The target is SdhE from Pseudofulvimonas gallinarii, a small assembly factor that helps attach FAD to succinate dehydrogenase. Its site combines several helices, their adjoining loops and the C-terminal tail, and the binder is an antibody Fv. All structures here are models, and every stated effect on binding comes from calculation rather than experiment.

Target sequence: MSADIGRLRWRCRRGMKELDALFNARLDALIAQGDADGLARFQRLLECEDDQLWRWCLGHQHPGDADLAAEIDALRAIHPD

Starting design: VH: EVQLVESGGGLVQPGKSLKLSCEASGFTHNAFILHWVRQAPGRGLESVAYISFDSEYIKYADAVKGRFTVSRDNAKNLLFLQMNILKSEDTAMYYCARGMFILKYWGQGTMVTVSS VL: DIQMTQSPSSLPASLGDRVTINCQASQDVGYYLNWYQQKPGKAPKLLIYYADKLADGVPSRFSGSGSGRDSSFTISSLESEDIGSYYCQQADSFPFTFGPGTKLEIK

Predicted complex (target, then binder):
């Protein structure tokens, strides 16, 4: 996979610190695992609006798309201190 | 060391106001959701409100909406709960808690008693 | 809101007993179910998160299981320091609601 990791890392900086922390941690894990399918789902997640991501993360709504739902579940497994 | 310390509780009459504070210290990063959670005497736990780091996302329990206002001062590491139009059912221990998906860190609470 | 129930509401037990507390949600919450311990006069303490994951520093005699609407919490061998109240909490759908609690007492 020669996904542009630098571009993905740059897109993790959304200006909302909670999401920035989660996205950077998730990207680190995906790179360490070499998970190409996970990186593709993560890239789709990065295209979503911050308001939508927040609502999904805090359980105000649940994603209808199975790939996005799986990626939100992966974010929710992260425990930022 | 991570600490959350609540203050400002006391005895107040129905219809009056009270402001609670929580000082959050010892965290390596400040980009976390802070919560107010309460527990009426002899009762279970109830979420009251949360506030995101930049105060852009704020939510309240239905029972307090329109009467309580949560705010934070990140420069001073303070969380506040302004409680207006207090009712007897607001009598509870009020806890400050921190976490996005799980409430890992809790203060020891401050007691609010609303009675005439 | 998702309503949470717990059984039993009060649980007298002897030291060394295996104790189990049950929690039911009004909707499917997947594995997003947490367990907290609250000792008298103290703040709640997270023991188990996401049904079966042990929080840092929590003794291995504590465990959790289940998913969907039904979850359970087990202490394999009760110790005197385990006295207190135990609360489940669903963390699937806002607001993240708590169960009414189970008071664990020594016989």
């Amino acid at each position: 996979m020669s996904a542009d990791i630098g571009r993905l890392r740059w897109r993790c900086r959304r200006g909302m610190k909670e999401l920035d922390a989660l996205f950077n941690a998730r990207l680190d894990a995906l790179i360490a695992q070499g998970d190409a399918d996970g990186l593709a789902r993560f890239q789709r997640l990065l295209e979503c609006e911050d308001d939508q991501l927040w609502r999904w993360c805090l359980g105000h709504q649940h994603p209808g798309d199975a790939d996005l739902a799986a990626e939100i579940d992966a974010l929710r497994a992260i425990h930022p201190d | 060391e991570v600490q959350l310390v609540e203050s400002g509780g006391g005895l107040v009459q129905p219809g009056k106001s009270l402001k609670l504070s929580c000082e959050a210290s010892g965290f390596t990063h400040n980009a976390f959701i802070l919560h107010w959670v309460r527990q009426a005497p002899g009762r279970g736990l109830e979420s009251v409100a949360y506030i995101s780091f930049d105060s852009e996302y704020i939510k309240y329990a239905d029972a307090v909406k329109g009467r309580f206002t949560v705010s934070r001062d990140n420069a001073k590491n303070l969380l506040f709960l302004q409680m207006n139009i207090l009712k007897s059912e607001d009598t509870a221990m009020y806890y400050c808690a921190r976490g996005m998906f799980i409430l890992k860190y809790w203060g020891q609470g401050t007691m609010v008693t609303v009675s005439s | 809101d998702i309503q949470m129930t717990q059984s039993p509401s009060s649980l007298p037990a002897s030291l060394g007993d295996r104790v189990t507390i049950n929690c039911q949600a009004s909707q499917d919450v997947g594995y997003y179910l947490n367990w907290y311990q609250q000792k008298p006069g103290k703040a709640p303490k997270l023991l188990i998160y996401y049904a079966d994951k042990l929080a840092d520093g929590v003794p291995s005699r504590f465990s959790g299981s289940g998913s969907g609407r039904d979850s359970s919490f087990t202490i394999s061998s009760l110790e005197s320091e385990d006295i207190g109240s135990y609360y489940c909490q669903q963390a699937d759908s806002f607001p993240f609601t708590f169960g009414p609690g189970t008071k664990l007492e020594i016989k």

Binder residues carry H: for the heavy chain or L: for the light chain, and target residues have no prefix. Numbering runs sequentially along each chain. Each candidate is made from, and compared with, the working design, the best so far.

The first candidate is L:Y50V/L:F94T. L:Y50 rests against R76 and hydrogen-bonds to its backbone, while L:F94 lies on H60 and pairs its main chain with G59. Binding is predicted to be greatly impaired. The valine only grazes A77, the threonine bonds to L58 and H60, and H:Y50 loses its hold on W54. The new bonds apparently cannot replace the lost aromatic packing.

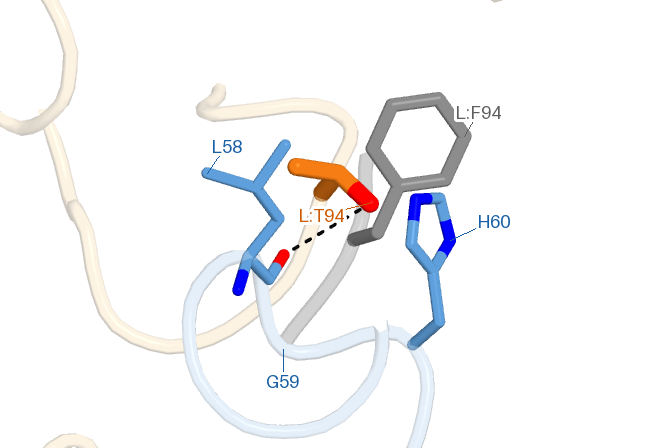
L:F94T beside L58, G59 and H60, with the old side chain gray, the new one orange and target residues blue. In every panel, a dashed line is a polar contact in that particular model; the text goes by what most predictions agree on, which may be fewer bonds.

H:M100L/L:F94Y alters the same phenylalanine and a CDR-H3 methionine that touches E18, L22, W54 and L58. Predicted binding is essentially unchanged, and the working design stays. Tyrosine reproduces the phenylalanine's contacts, while the shorter leucine keeps only E18 and L22, a loss that seems tolerable in this pair.

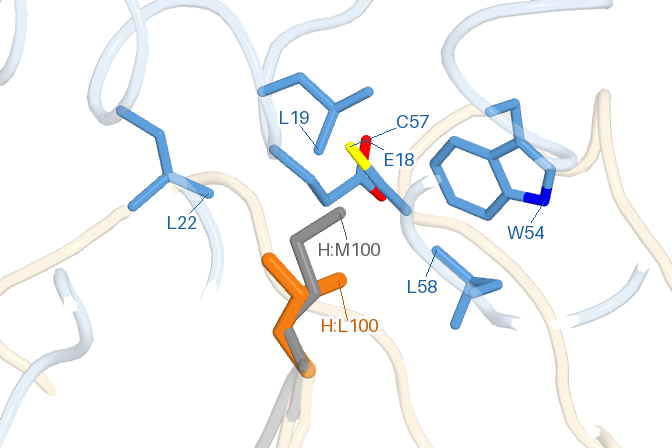
H:M100L with E18, L19, L22, W54, C57 and L58.

H:I33V/H:Y50A/H:F53N/H:Y57M changes three residues that surround W54, along with H:F53, which lies against K17. H:Y50 also hydrogen-bonds to W54 and H60, and H:Y57 to D51. The set is predicted to impair binding. The antibody adopts another pose, with the valine and asparagine at G15 and the alanine out of contact, probably because the enclosure around W54 is gone.

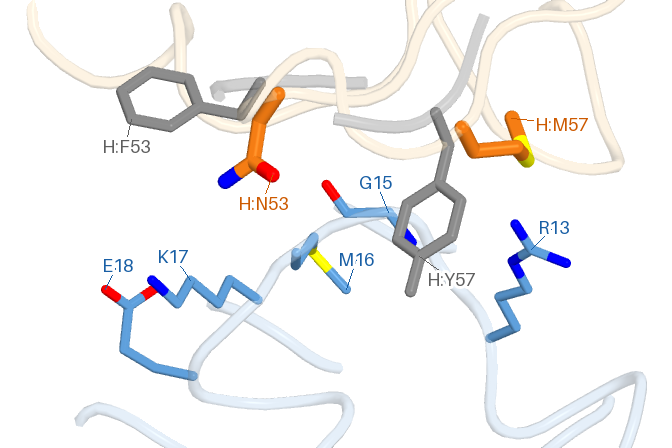
H:Y57M and H:F53N near R13 and G15 to E18, with the old binder laid onto the new pose.

In H:I33A/H:I102P/L:Y50R/L:F96Y, the original residues meet W54 and L58, the edge of H79, R76, and L58, respectively. The prediction is a severe impairment of binding. No reliable pose emerges, so new contacts cannot be read. Alanine may leave a hydrophobic gap, and arginine would bring positive charge near R76.

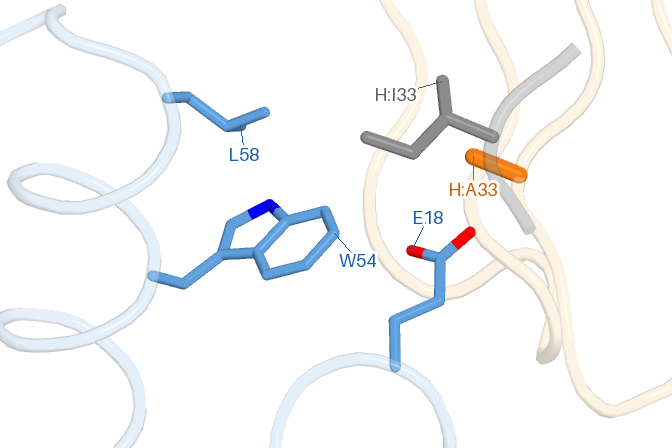
H:I33A with E18, W54 and L58.

H:F53V/H:F101S/H:I102M/L:Y50H again changes the neighbors of K17, H79 and R76, and replaces H:F101, which nestles among L22, C57, L75 and R76. This is predicted to impair binding heavily, and the complex cannot be modelled with confidence. Serine would fill that largely nonpolar pocket poorly, though the other mutations may contribute.

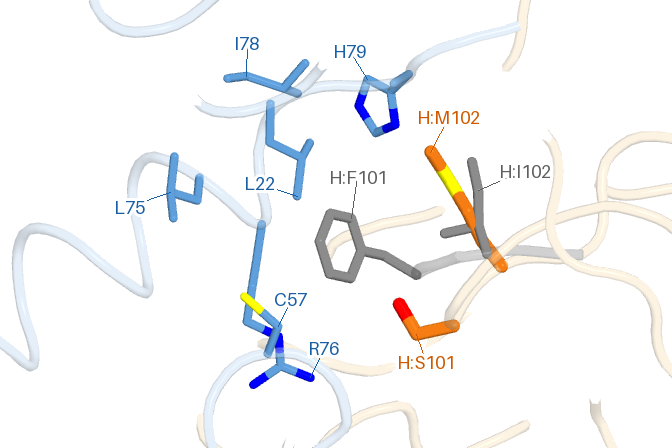
H:F101S and H:I102M laid onto the earlier pose, among L22, C57, L75, R76, I78 and H79.

H:Y57S/L:S93I exchanges the tyrosine spanning M16, D51 and W54 and a serine that skims G59 and H62. Predicted binding is sharply impaired, with no dependable pose. Serine at H:57 probably cannot both cover W54 and reach D51.

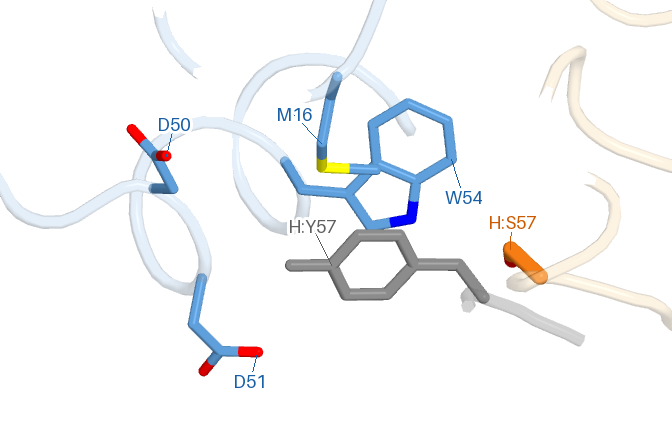
H:Y57S with M16, D50, D51 and W54.

Next, H:S52Y/L:Y50E changes a serine touching W54 and the tyrosine on R76. A large impairment of binding is predicted, and the placement is uncertain. A ring at H:52 may crowd W54, while glutamate, despite complementing arginine's charge, lacks tyrosine's flat packing surface.

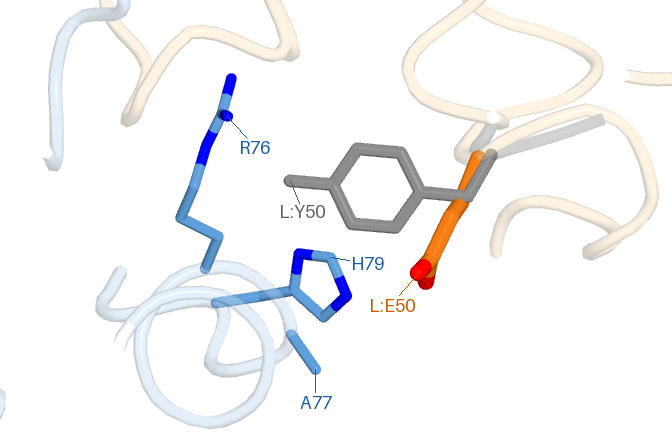
L:Y50E laid onto the earlier pose, near R76, A77 and H79.

H:Y50Q/H:M100F/H:I102Y/H:Y105H alters two residues on W54 and L58, the isoleucine near H79 and a tyrosine bonded to D81. It is predicted to impair binding greatly. Without a trustworthy pose the cause is unclear, but losing one ring beside W54 and adding a rigid one nearby could spoil the fit.

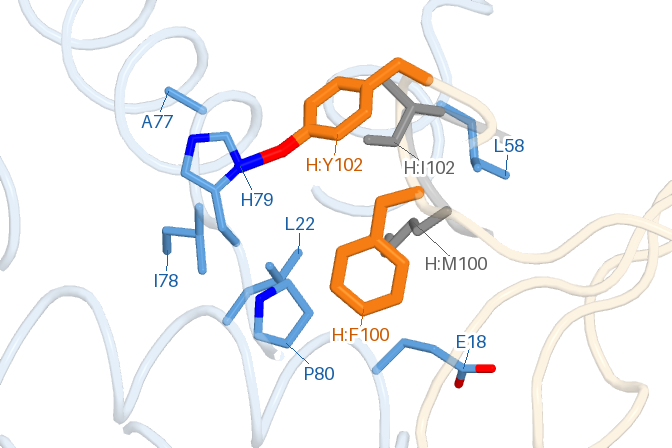
H:M100F and H:I102Y with E18, L22, L58 and A77 to P80.

H:A31G/L:Y31H/L:F94V/L:F96V involves an alanine against K17, a tyrosine without lasting contact, and the phenylalanines on H60 and L58. Predicted binding is badly impaired, and no convincing arrangement appears. Two valines would plausibly leave the loop after L58 poorly covered.

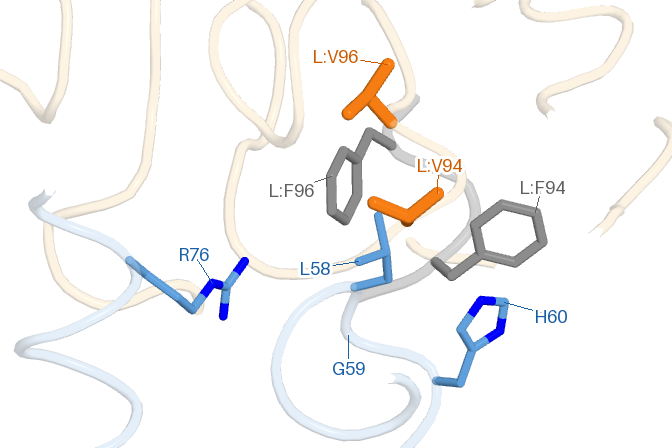
L:F94V and L:F96V laid onto the earlier pose, with L58, G59, H60 and R76.

L:K53R/L:F94Y pairs a change at a lysine lacking steady contact with another trial of tyrosine in place of the ring on H60. It is predicted to improve binding and becomes the working design. Arginine hydrogen-bonds to the A77 backbone, L:Y50 settles against A77, and L:D92 gains a main-chain bond to R76. Since the tyrosine merely preserves contacts, arginine's reach is the likelier explanation, although neither mutation is tested alone.

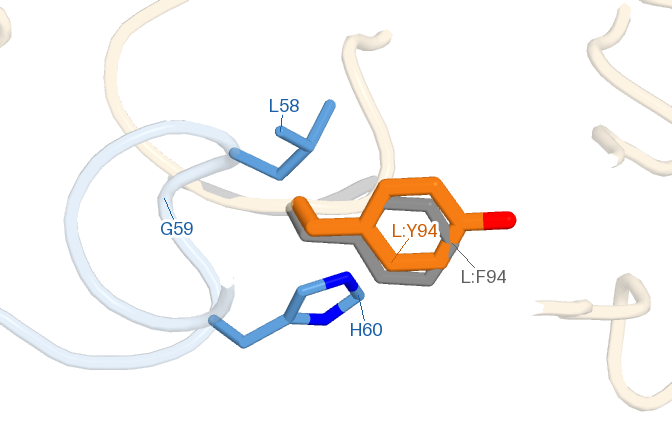
L:F94Y with L58, G59 and H60.

H:F32Y/H:F53H/H:I102R/L:S93I replaces two rings that now lie along K17 and E18, an isoleucine now on P80, and the serine near H62. Binding is predicted to improve, and all four mutations carry forward. The new tyrosine makes only faint contact, but histidine packs along M16 to E18 and adds a hydrogen bond to E18. Arginine bonds to the backbone of R76 and I78, L:I93 meets H62, and L:D92 forms a salt bridge with R76. The added polar pairings may account for the gain. Acceptance of L:S93I here also points to H:Y57S as the earlier liability.

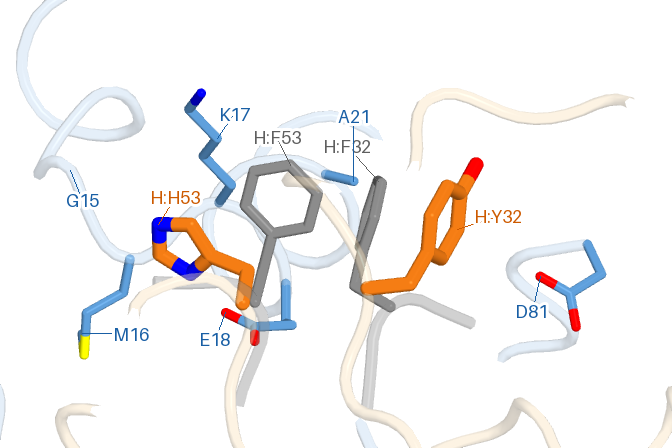
H:F53H and H:F32Y with G15 to E18, A21 and D81.

H:N30D/H:A31E/H:I33K/H:S52Y changes two neighbors of K17, the isoleucine on E18 and W54, and the serine beside W54. The combination is predicted to impair binding severely and yields no credible pose. Although the charges look complementary to K17 and E18, lysine may be buried unfavorably, and tyrosine may again crowd W54.

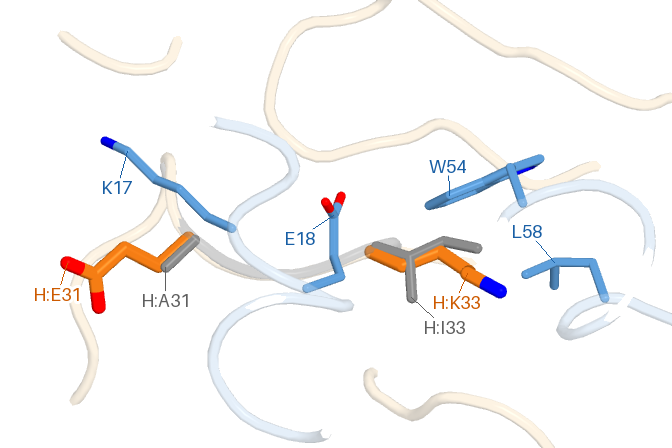
H:A31E and H:I33K laid onto the earlier pose, with K17, E18, W54 and L58.

H:A31N/H:I33M/H:S52N/L:D92N revisits three of those positions, against K17, E18 and W54, plus the aspartate that bonds to H62 and R76. An improvement in binding is predicted, making this the working design. Methionine packs on E18, W54 and L58 and gains a main-chain bond to E18, while the heavy-chain asparagines preserve existing contacts. L:N92 retains the hydrogen bonds without the salt bridge. The flexible methionine may fill the space better, but its contribution is not isolated.

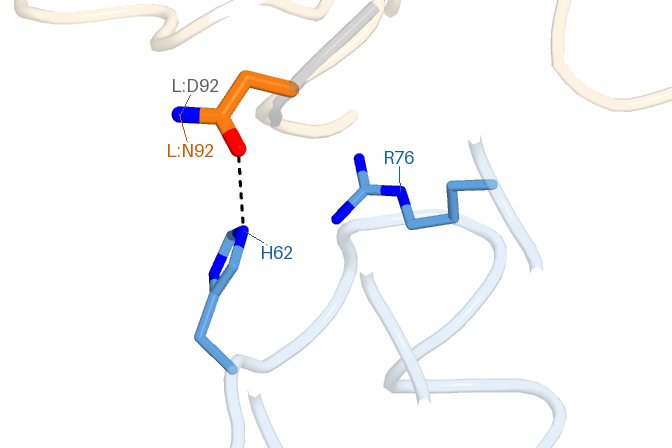
L:D92N with H62 and R76.

H:H53Y/H:R102I/L:N92Y/L:F96L replaces the residues hydrogen-bonded to E18, to the R76 and I78 backbone, and to H62, along with the ring on L58. It is predicted to impair binding. The tyrosines and isoleucine still pack but lose their predecessors' side-chain bonds, and leucine falls out of contact. Packing alone seems insufficient at these polar sites.

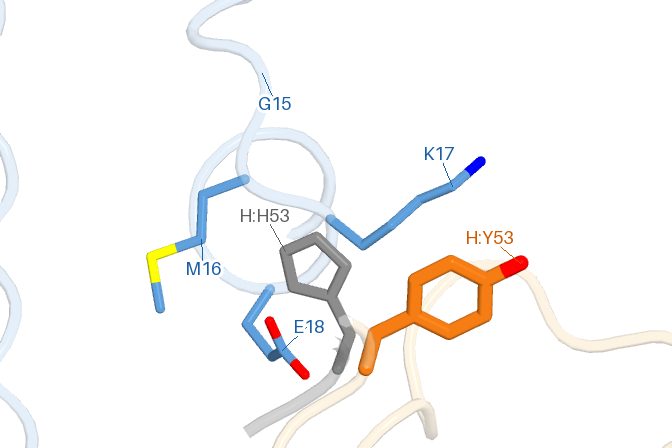
H:H53Y with G15 to E18.

H:Y32F/H:Y50S/H:Y105R/L:N92G changes two tyrosines now only brushing D81, the tyrosine on W54, L58 and H60, and the asparagine at H62. Binding is predicted to be much impaired. Phenylalanine regains K17 and E18, but serine makes no lasting contact, glycine loses H62 and arginine scarcely reaches D81. The missing H:Y50 ring is a likely cause, consistent with its other replacements.

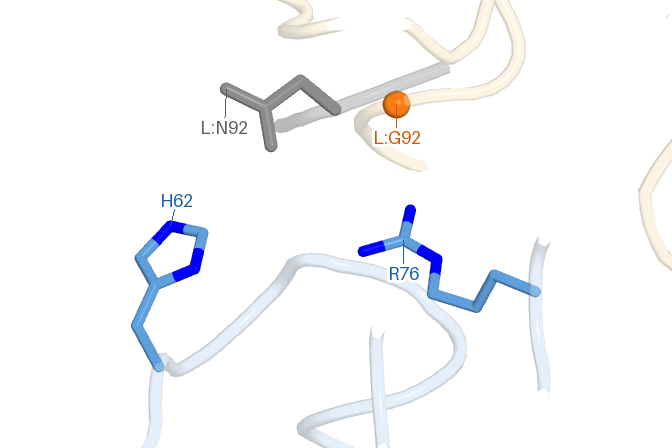
L:N92G with H62 and R76.

The best design therefore carries H:A31N/H:F32Y/H:I33M/H:S52N/H:F53H/H:I102R and L:K53R/L:D92N/L:S93I/L:F94Y. It is predicted to bind far better than the start, with a confidently modelled interface.

Final design: VH: EVQLVESGGGLVQPGKSLKLSCEASGFTHNNYMLHWVRQAPGRGLESVAYINHDSEYIKYADAVKGRFTVSRDNAKNLLFLQMNILKSEDTAMYYCARGMFRLKYWGQGTMVTVSS VL: DIQMTQSPSSLPASLGDRVTINCQASQDVGYYLNWYQQKPGKAPKLLIYYADRLADGVPSRFSGSGSGRDSSFTISSLESEDIGSYYCQQANIYPFTFGPGTKLEIK

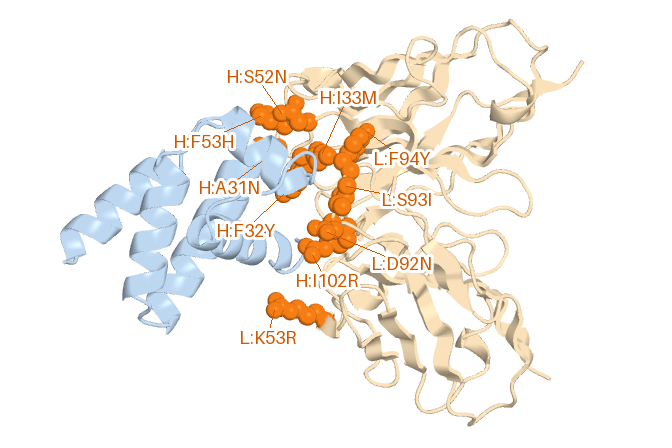
The final complex, with the target pale blue, the binder pale orange and side chains that differ from the start as orange spheres.

For this target, the predictions favor an aromatic and hydrophobic core: H:Y50 and H:Y57 around W54, methionines at H:33 and H:100 reaching L58, H:F101 between L22 and L75, and rings at L:94 and L:96 on H60 and L58. L:Y50 belongs beside the helix bearing D73 and A77. Around that core, they favor hydrogen-bonding side chains, with histidine at H:53 for E18, asparagine or aspartate at L:92 for H62, and arginines at H:102 and L:53 for the backbone from R76 to I78. They disfavor shrinking the core rings, placing a bulky residue at H:52, or putting a short or charged one at H:33. Because every mutation is tested in company, these preferences are inferences from combinations.